# Nanobody variants against a multi-ubiquitin domain-containing protein

The target was a multi-ubiquitin domain-containing protein from Alphaproteobacteria.

Target sequence: MTSPQNGGKPPDIEHGLDHLKAAKHDLTLAHQAEHRTEDEIRKAEHEIEGALAHHETEIIVNSRPREIPGKIAGFEQVVQLAFPGGTADQNTVYSMTYRHAAAHPHAGELGPGGKVKVRKGTVFNVTRTVRS

Starting nanobody, numbered sequentially rather than by an antibody scheme: EVQLVESGGGVVQPGGSLRLSCAASGFTFSDNFLYWYRQAAGIERELIASIFGPGGKFYVKSVKGRFTISRDNSENTMYLQMNSLRAEDTGLYYCATSLYPEVTPRAKLHWGQGTLVTVSS

The predicted pose of the binder on its target:
Amino acid sequence: MTSPQNGGKPPDIEHGLDHLKAAKHDLTLAHQAEHRTEDEIRKAEHEIEGALAHHETEIIVNSRPREIPGKIAGFEQVVQLAFPGGTADQNTVYSMTYRHAAAHPHAGELGPGGKVKVRKGTVFNVTRTVRS
Amino acid sequence: EVQLVESGGGVVQPGGSLRLSCAASGFTFSDNFLYWYRQAAGIERELIASIFGPGGKFYVKSVKGRFTISRDNSENTMYLQMNSLRAEDTGLYYCATSLYPEVTPRAKLHWGQGTLVTVSS
């Protein structure tokens, strides 16, 4: 919102009231514009999420190329890529490391419920540990 | 504000069925990573199922084949269909989500308040 310039004389009471009315109107318009902007951001986020879901990213899981929808890989998703149909319990635990992620940290450990941003060439090494 | 509200819990006999719902608001729901956890008395919350991407699902061994996670993006609602319920399924059931753009290698989940499921004869 750009403010127009006022080039008139200092206002008397009537001009002061007119300026106050105009300012209140401008504030209302700014609040409405802010809400529309928030709605547009949410809409853009939804559109981006949809586009990412339709784009596939080639990653490497236990030395094998795999494709995922979008640019975000989740722990449970990667477990299913490494061990299709695999399950967890108190005796079966999955752990994994990743390298060459698209965002910081570019390498590290990925734990349950975690997500990393991936790119072509992101590498996951997934280990299944069976405890007795 | 992110809100997750579970419903559908209740008392059921062994072998029975319940369908839990998780109503979501305050974030963009579709294709997000969504989770069901449960907590029995005196035990840490445990993941039991998750849904990710357009249709990927994960289940723990104790519920696979009996429970089905699903979601309806038009209603912003996730479901857990629980069949062949057992006494050990008794507990407080929570839904949870990770939000884009919160991308972290360790879990950063937003939680509901839970709905109680009691399986007893």

All structures and binding outcomes were computational predictions, not measurements.

## 1. Phe58→Leu/Ser98→Thr

In the starting nanobody, the first template, Phe58 of CDR2 lay against target Glu76 and Gln80, while the backbone of Ser98 in CDR3 hydrogen-bonded to target Lys115. The double mutation appeared detrimental to predicted binding. No reliable pose emerged, and neither mutation could be blamed individually. The template was retained.

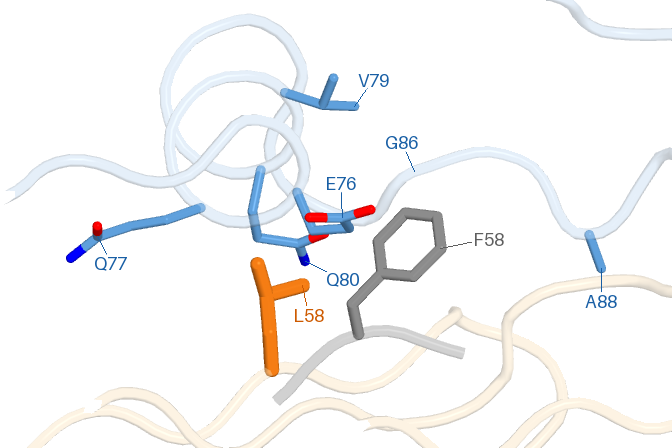
Phe58→Leu near target Glu76, Gln80 and Ala88, with the old side chain gray, the new one orange and target residues blue. In every panel, a dashed line is a polar contact in that particular model; the text follows the consensus of the predictions, so the two can differ.

## 2. Phe52→Trp

Phe52 of CDR2 rested on Glu76 and Gln77 in a target helix. The change to tryptophan was predicted to help binding greatly, and this mutant became the template. Trp52 kept both contacts and reached target Gln80, while binder Lys61 gained a salt bridge to target Asp89. The larger indole probably covered more of the helix surface.

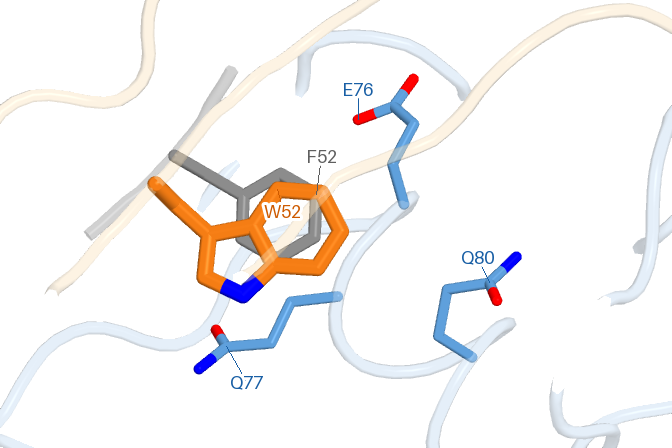
Phe52→Trp beside target Glu76, Gln77 and Gln80.

## 3. Phe33→Asp

Phe33 of CDR1 contacted target Ile72, Ala73, Gly74, Gln77 and Lys115. With aspartate there, predicted affinity decreased relative to the template. The nanobody adopted a different pose, in which Asp33 formed a salt bridge with target Lys117. An ion pair apparently could not replace the ring's broad packing.

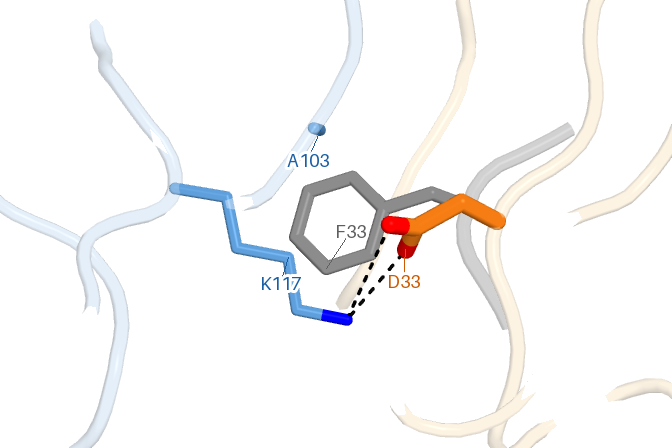
Phe33→Asp with target Ala103 and Lys117, the template superposed on the mutant's pose.

## 4. Ser50→Asp/Trp52→Arg

In CDR2, Ser50 grazed target Glu76, and Trp52 covered target Glu76, Gln77 and Gln80. Modeling suggested that the two mutations greatly loosened binding, and it gave no dependable pose. A carboxylate near target Glu76 and loss of the indole were both plausible costs, but they were not separated.

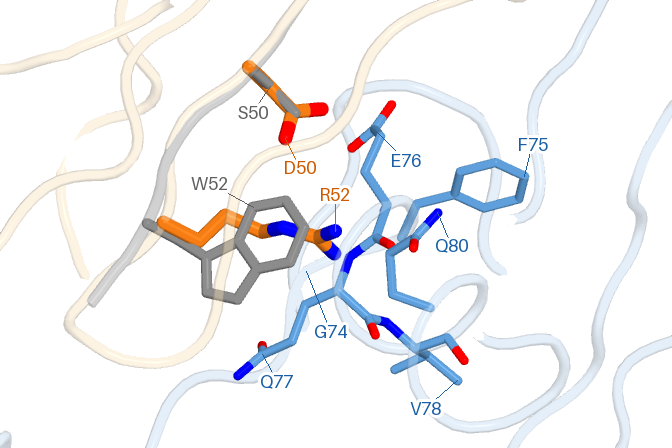
Ser50→Asp/Trp52→Arg near target Glu76, Gln77 and Gln80, the mutant superposed on the template's pose.

## 5. Phe58→Leu/Ala107→Val

Phe58 touched target Glu76, Gln80 and Thr87, and Ala107 of CDR3 sat against target Gly113. The pair appeared strongly detrimental to predicted binding. The nanobody could not be placed with confidence. Leucine may have underfilled the aromatic site, or valine may have crowded the target loop.

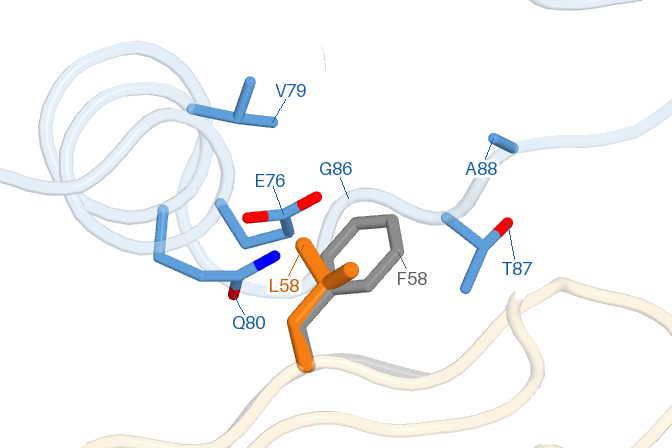
Phe58→Leu near target Glu76, Gln80 and Thr87, the mutant superposed on the template's pose.

## 6. Phe33→Trp/Val103→Ile

Phe33 spanned target Ile72 to Gly74, Gln77 and Lys115, whereas Val103 of CDR3 only brushed target Lys115 and Val116. The combined change was predicted to hurt binding. Ile103 packed against target Ile72 and Lys115 to Lys117, but Trp33 lost target Ile72 and Ala73, and binder Trp52 lost target Gln80. Extra bulk at either position may have displaced neighboring contacts.

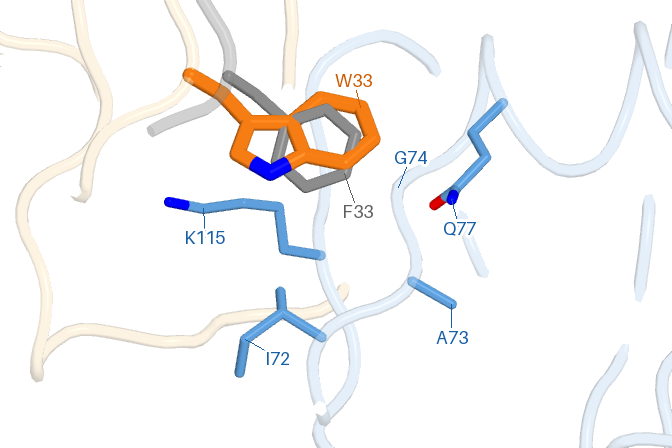
Phe33→Trp with target Ile72, Ala73, Gly74, Gln77 and Lys115.

## 7. Ser98→Arg

Ser98 bonded through its backbone to target Lys115. Following mutation to arginine, computed affinity fell sharply. The pose changed, leaving Arg98 in only marginal contact with target Glu76. The long, charged side chain probably did not fit the original arrangement.

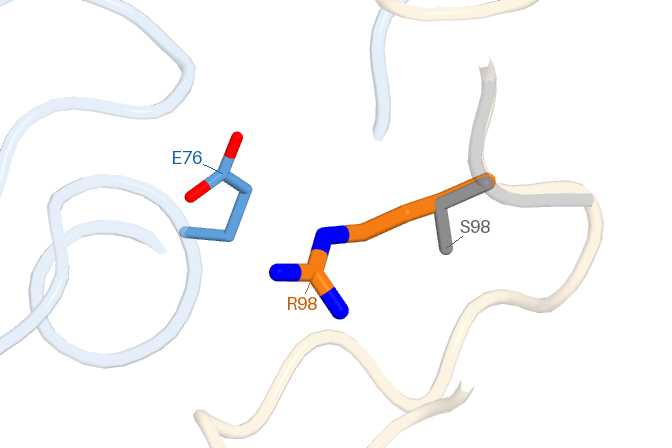
Ser98→Arg with target Glu76, the template superposed on the mutant's pose.

## 8. Phe58→Met

Phe58 bridged the target's helical Glu76 and Gln80 and its loop residue Thr87. The modeled complex suggested that methionine loosened binding. Met58 touched target Glu76, Thr87 and Ala88 but not Gln80. Binder Tyr35 and Val60 gained contacts, while Phe33 and Leu47 each lost one. A flexible chain seemed a poor substitute for a flat ring.

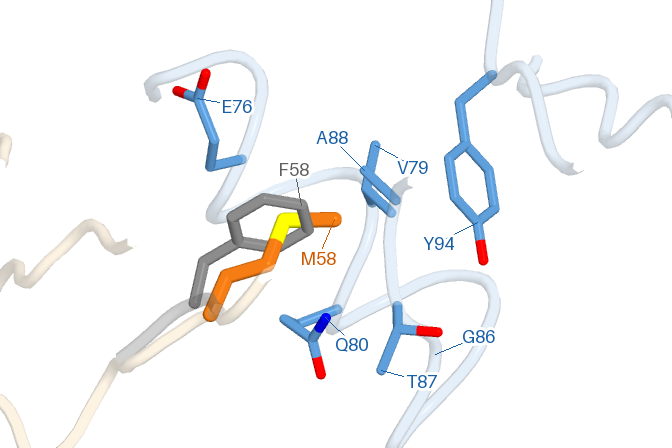
Phe58→Met among target Glu76, Gln80, Thr87 and Ala88.

## 9. Lys57→Thr

Lys57 of CDR2 made only glancing contact with target Gln80. Threonine appeared beneficial to predicted binding and joined Trp52 in the template. Thr57 was equally peripheral, and the binder lost both the Lys61 salt bridge and Phe33's contact with target Ile72. The contacts did not explain the gain.

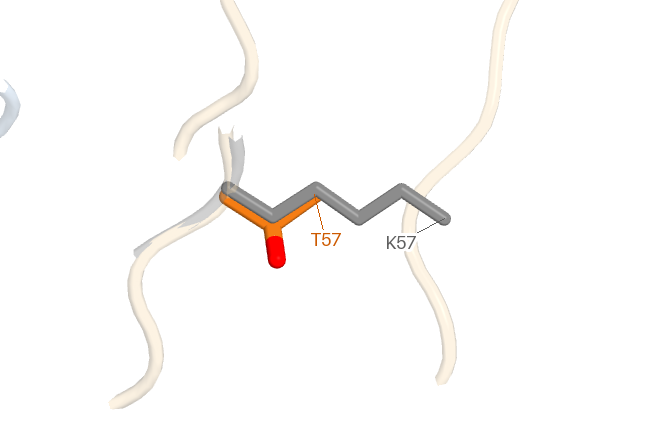
Lys57→Thr, with no target residue near enough to be drawn.

## 10. Phe58→Trp

In the new template, Phe58 still lay against target Glu76, Gln80 and Thr87. The change to tryptophan was predicted to hurt binding badly. Trp58 exchanged target Thr87 for Ala88, and binder Lys61 regained its salt bridge. The indole may have been too large to seat properly between helix and loop.

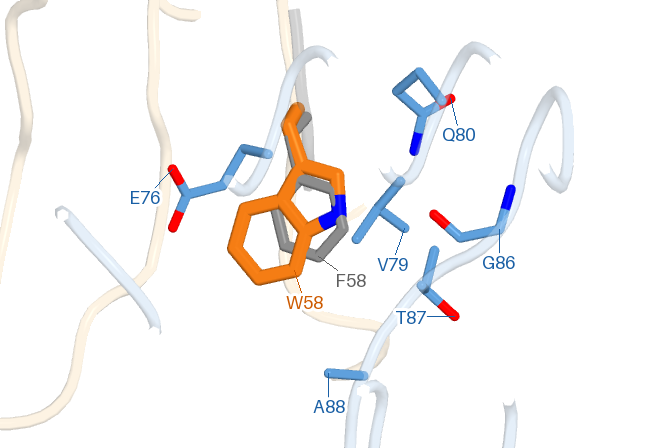
Phe58→Trp among target Glu76, Gln80, Thr87 and Ala88.

## 11. Tyr59→Arg

Tyr59 of CDR2 skimmed target Gly86, Thr87 and Ala88. Predicted affinity decreased steeply with arginine. Arg59 kept the same faint contacts, while binder Asp31 came close to the like-charged target Glu49. Local contacts offered no explanation, although the tyrosine may have supported the nanobody's own structure.

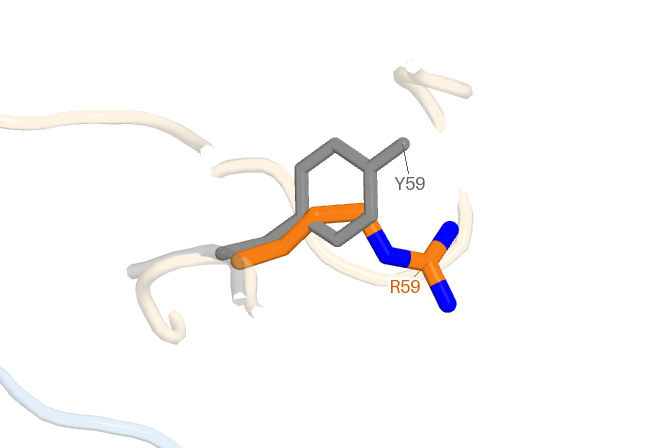
Tyr59→Arg, with no target residue near enough to be drawn.

## 12. Phe58→Tyr

Phe58 met target Glu76, Gln80 and Thr87 with an unsubstituted ring. The model suggested that adding a hydroxyl greatly loosened binding. Tyr58 hydrogen-bonded to the backbone of target Ala88, but both it and binder Lys64 lost target Thr87, and two CDR3 contacts also disappeared. Accommodating the hydroxyl probably cost more in packing than the bond repaid.

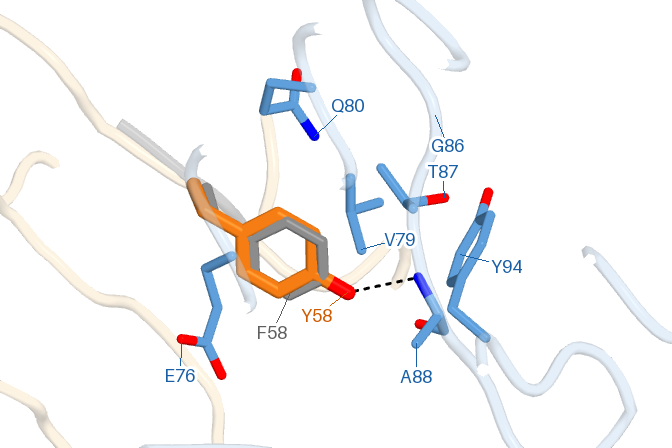
Phe58→Tyr among target Glu76, Gln80, Thr87 and Ala88.

## 13. Thr104→Glu/Ala107→Gly

In CDR3, Thr104 shared a main-chain hydrogen bond with target Lys115, and Ala107 rested on target Gly113. The pair appeared beneficial to predicted binding, and the mutant became the template.

Glu104 kept the main-chain bond, while Gly107 only brushed target Pro112 to Gly114. Binder Phe33 gained target Ile72 and Ala73, and binder Ser50 gained target Glu76, although three CDR3 contacts, including the Ser98 hydrogen bond, were lost. Glutamate may have complemented the lysine-bearing target strand, and glycine may have let the nanobody settle differently.

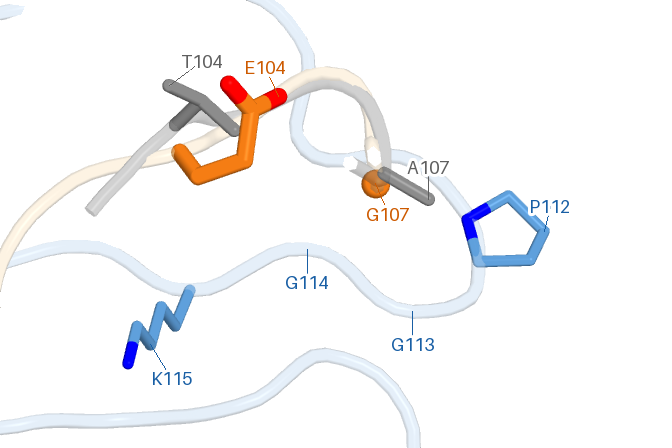
Thr104→Glu/Ala107→Gly beside target Pro112, Gly113, Gly114 and Lys115.

## 14. Phe58→Leu/Glu104→His

Phe58 contacted target Glu76, Gln80 and Thr87, and Glu104 paired with the backbone of target Lys115. This change was predicted to hurt binding. Leu58 retained only target Glu76, whereas His104 preserved the backbone bond. Reduced packing, loss of negative charge or both could have been responsible.

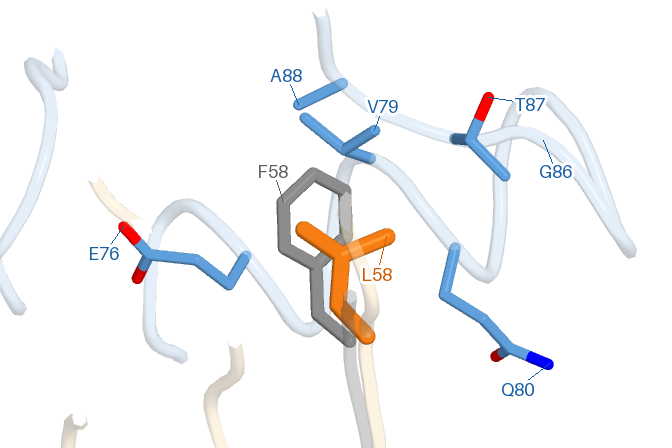
Phe58→Leu among target Glu76, Gln80 and Thr87.

## 15. Pro101→Ser

Pro101 of CDR3 scarcely reached target Lys115. With serine, expected affinity dropped far below the template's. Ser101 made no consistent contact and the pose shifted. Some new contacts formed, but binder Tyr100 lost its hydrogen bond to target Lys115, and binder Glu102 left target Ile72. Proline's restricted backbone had probably held the loop in shape.

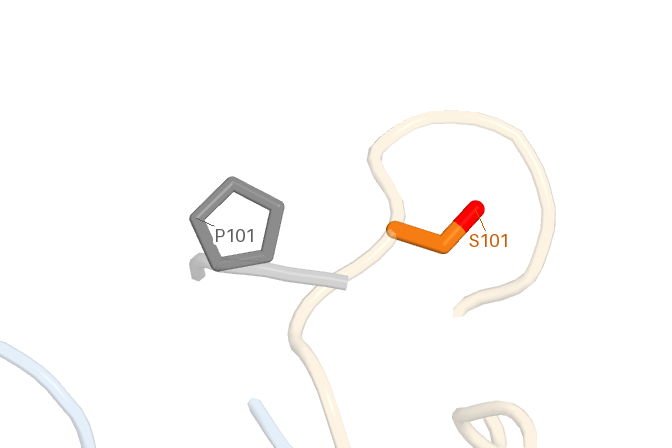
Pro101→Ser, the template superposed on the mutant's pose, with no target residue near enough to be drawn.

## 16. Glu104→Thr

Glu104, bonded through its main chain to target Lys115, was returned to threonine while Gly107 remained. The modeled complex suggested that this greatly loosened binding. The main-chain bond survived, but binder Glu102 lost target Ile72 and Lys117, and binder Ser50 lost target Glu76. The glutamate side chain therefore seemed to matter, perhaps through longer-range attraction or loop conformation.

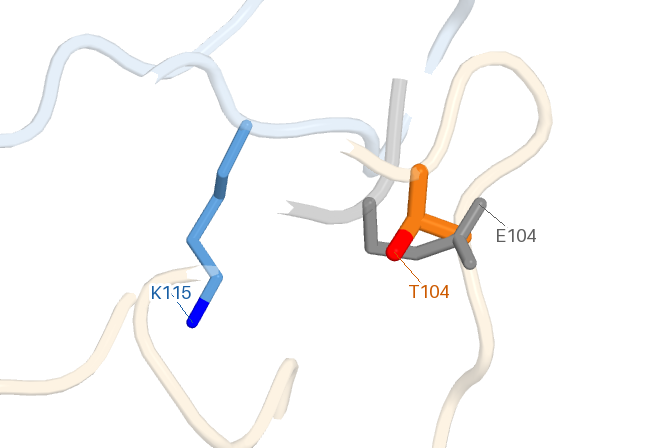
Glu104→Thr beside target Lys115.

## 17. Gly107→Ala

Gly107, lightly touching target Pro112 to Gly114, was returned to alanine while Glu104 remained. The mutation appeared detrimental to predicted binding. Ala107 pressed against target Gly113 and CDR3 gained hydrogen bonds to target Lys115, but the contacts that binder Phe33 and Ser50 had acquired in mutant 13 disappeared. The methyl group may have propped those residues away from the target.

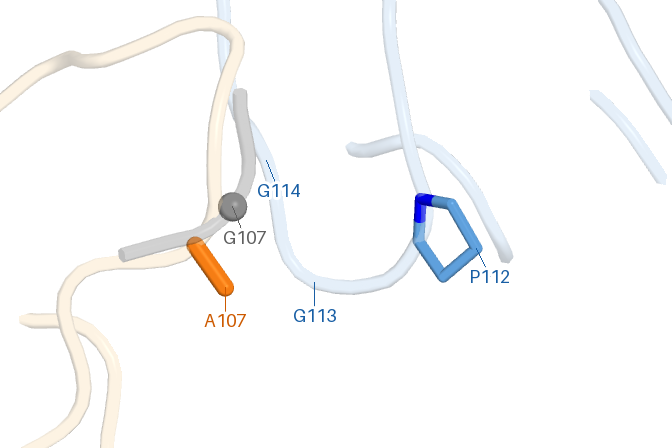
Gly107→Ala beside target Pro112, Gly113 and Gly114.

## What the predictions favored

The best design was mutant 13, carrying Phe52→Trp/Lys57→Thr/Thr104→Glu/Ala107→Gly. It was predicted to bind far better than the starting nanobody, with a confidently modeled interface.

Final sequence: EVQLVESGGGVVQPGGSLRLSCAASGFTFSDNFLYWYRQAAGIERELIASIWGPGGTFYVKSVKGRFTISRDNSENTMYLQMNSLRAEDTGLYYCATSLYPEVEPRGKLHWGQGTLVTVSS

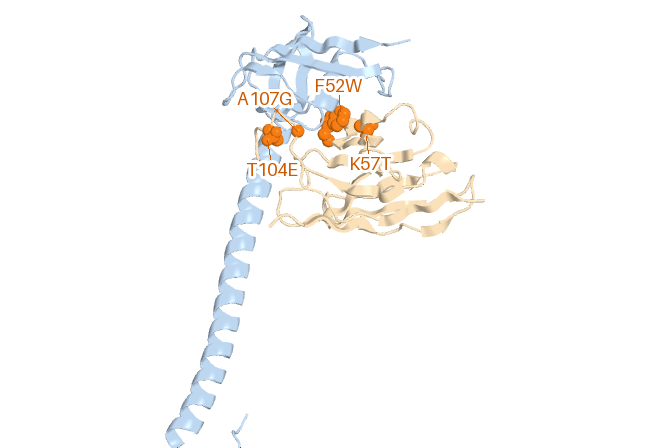
The final complex, with the target pale blue, the binder pale orange and side chains that differ from the start as orange spheres.

Against the target surface from Ile72 to Gln80, the predictions favored aromatic binder residues of particular sizes: phenylalanine at 33, tryptophan at 52 and phenylalanine at 58. At position 58, methionine, tryptophan and tyrosine each fared worse, as did every double mutant containing leucine. At the peripheral position 57, threonine was preferred to lysine for no evident reason.

Along target Gly111 to Lys117, they favored a CDR3 that made backbone hydrogen bonds and carried acidic side chains: binder Glu104, and Glu102 in a salt bridge with target Lys117. That loop did best with a small serine at 98, proline at 101 and glycine at 107.

The predictions argued against exchanging the binder's aromatic residues for charged ones, adding bulk at 98 or 107, and treating lightly contacting residues such as binder Tyr59 and Pro101 as dispensable. An added hydrogen bond or salt bridge did not improve predicted binding when aromatic packing was lost along with it.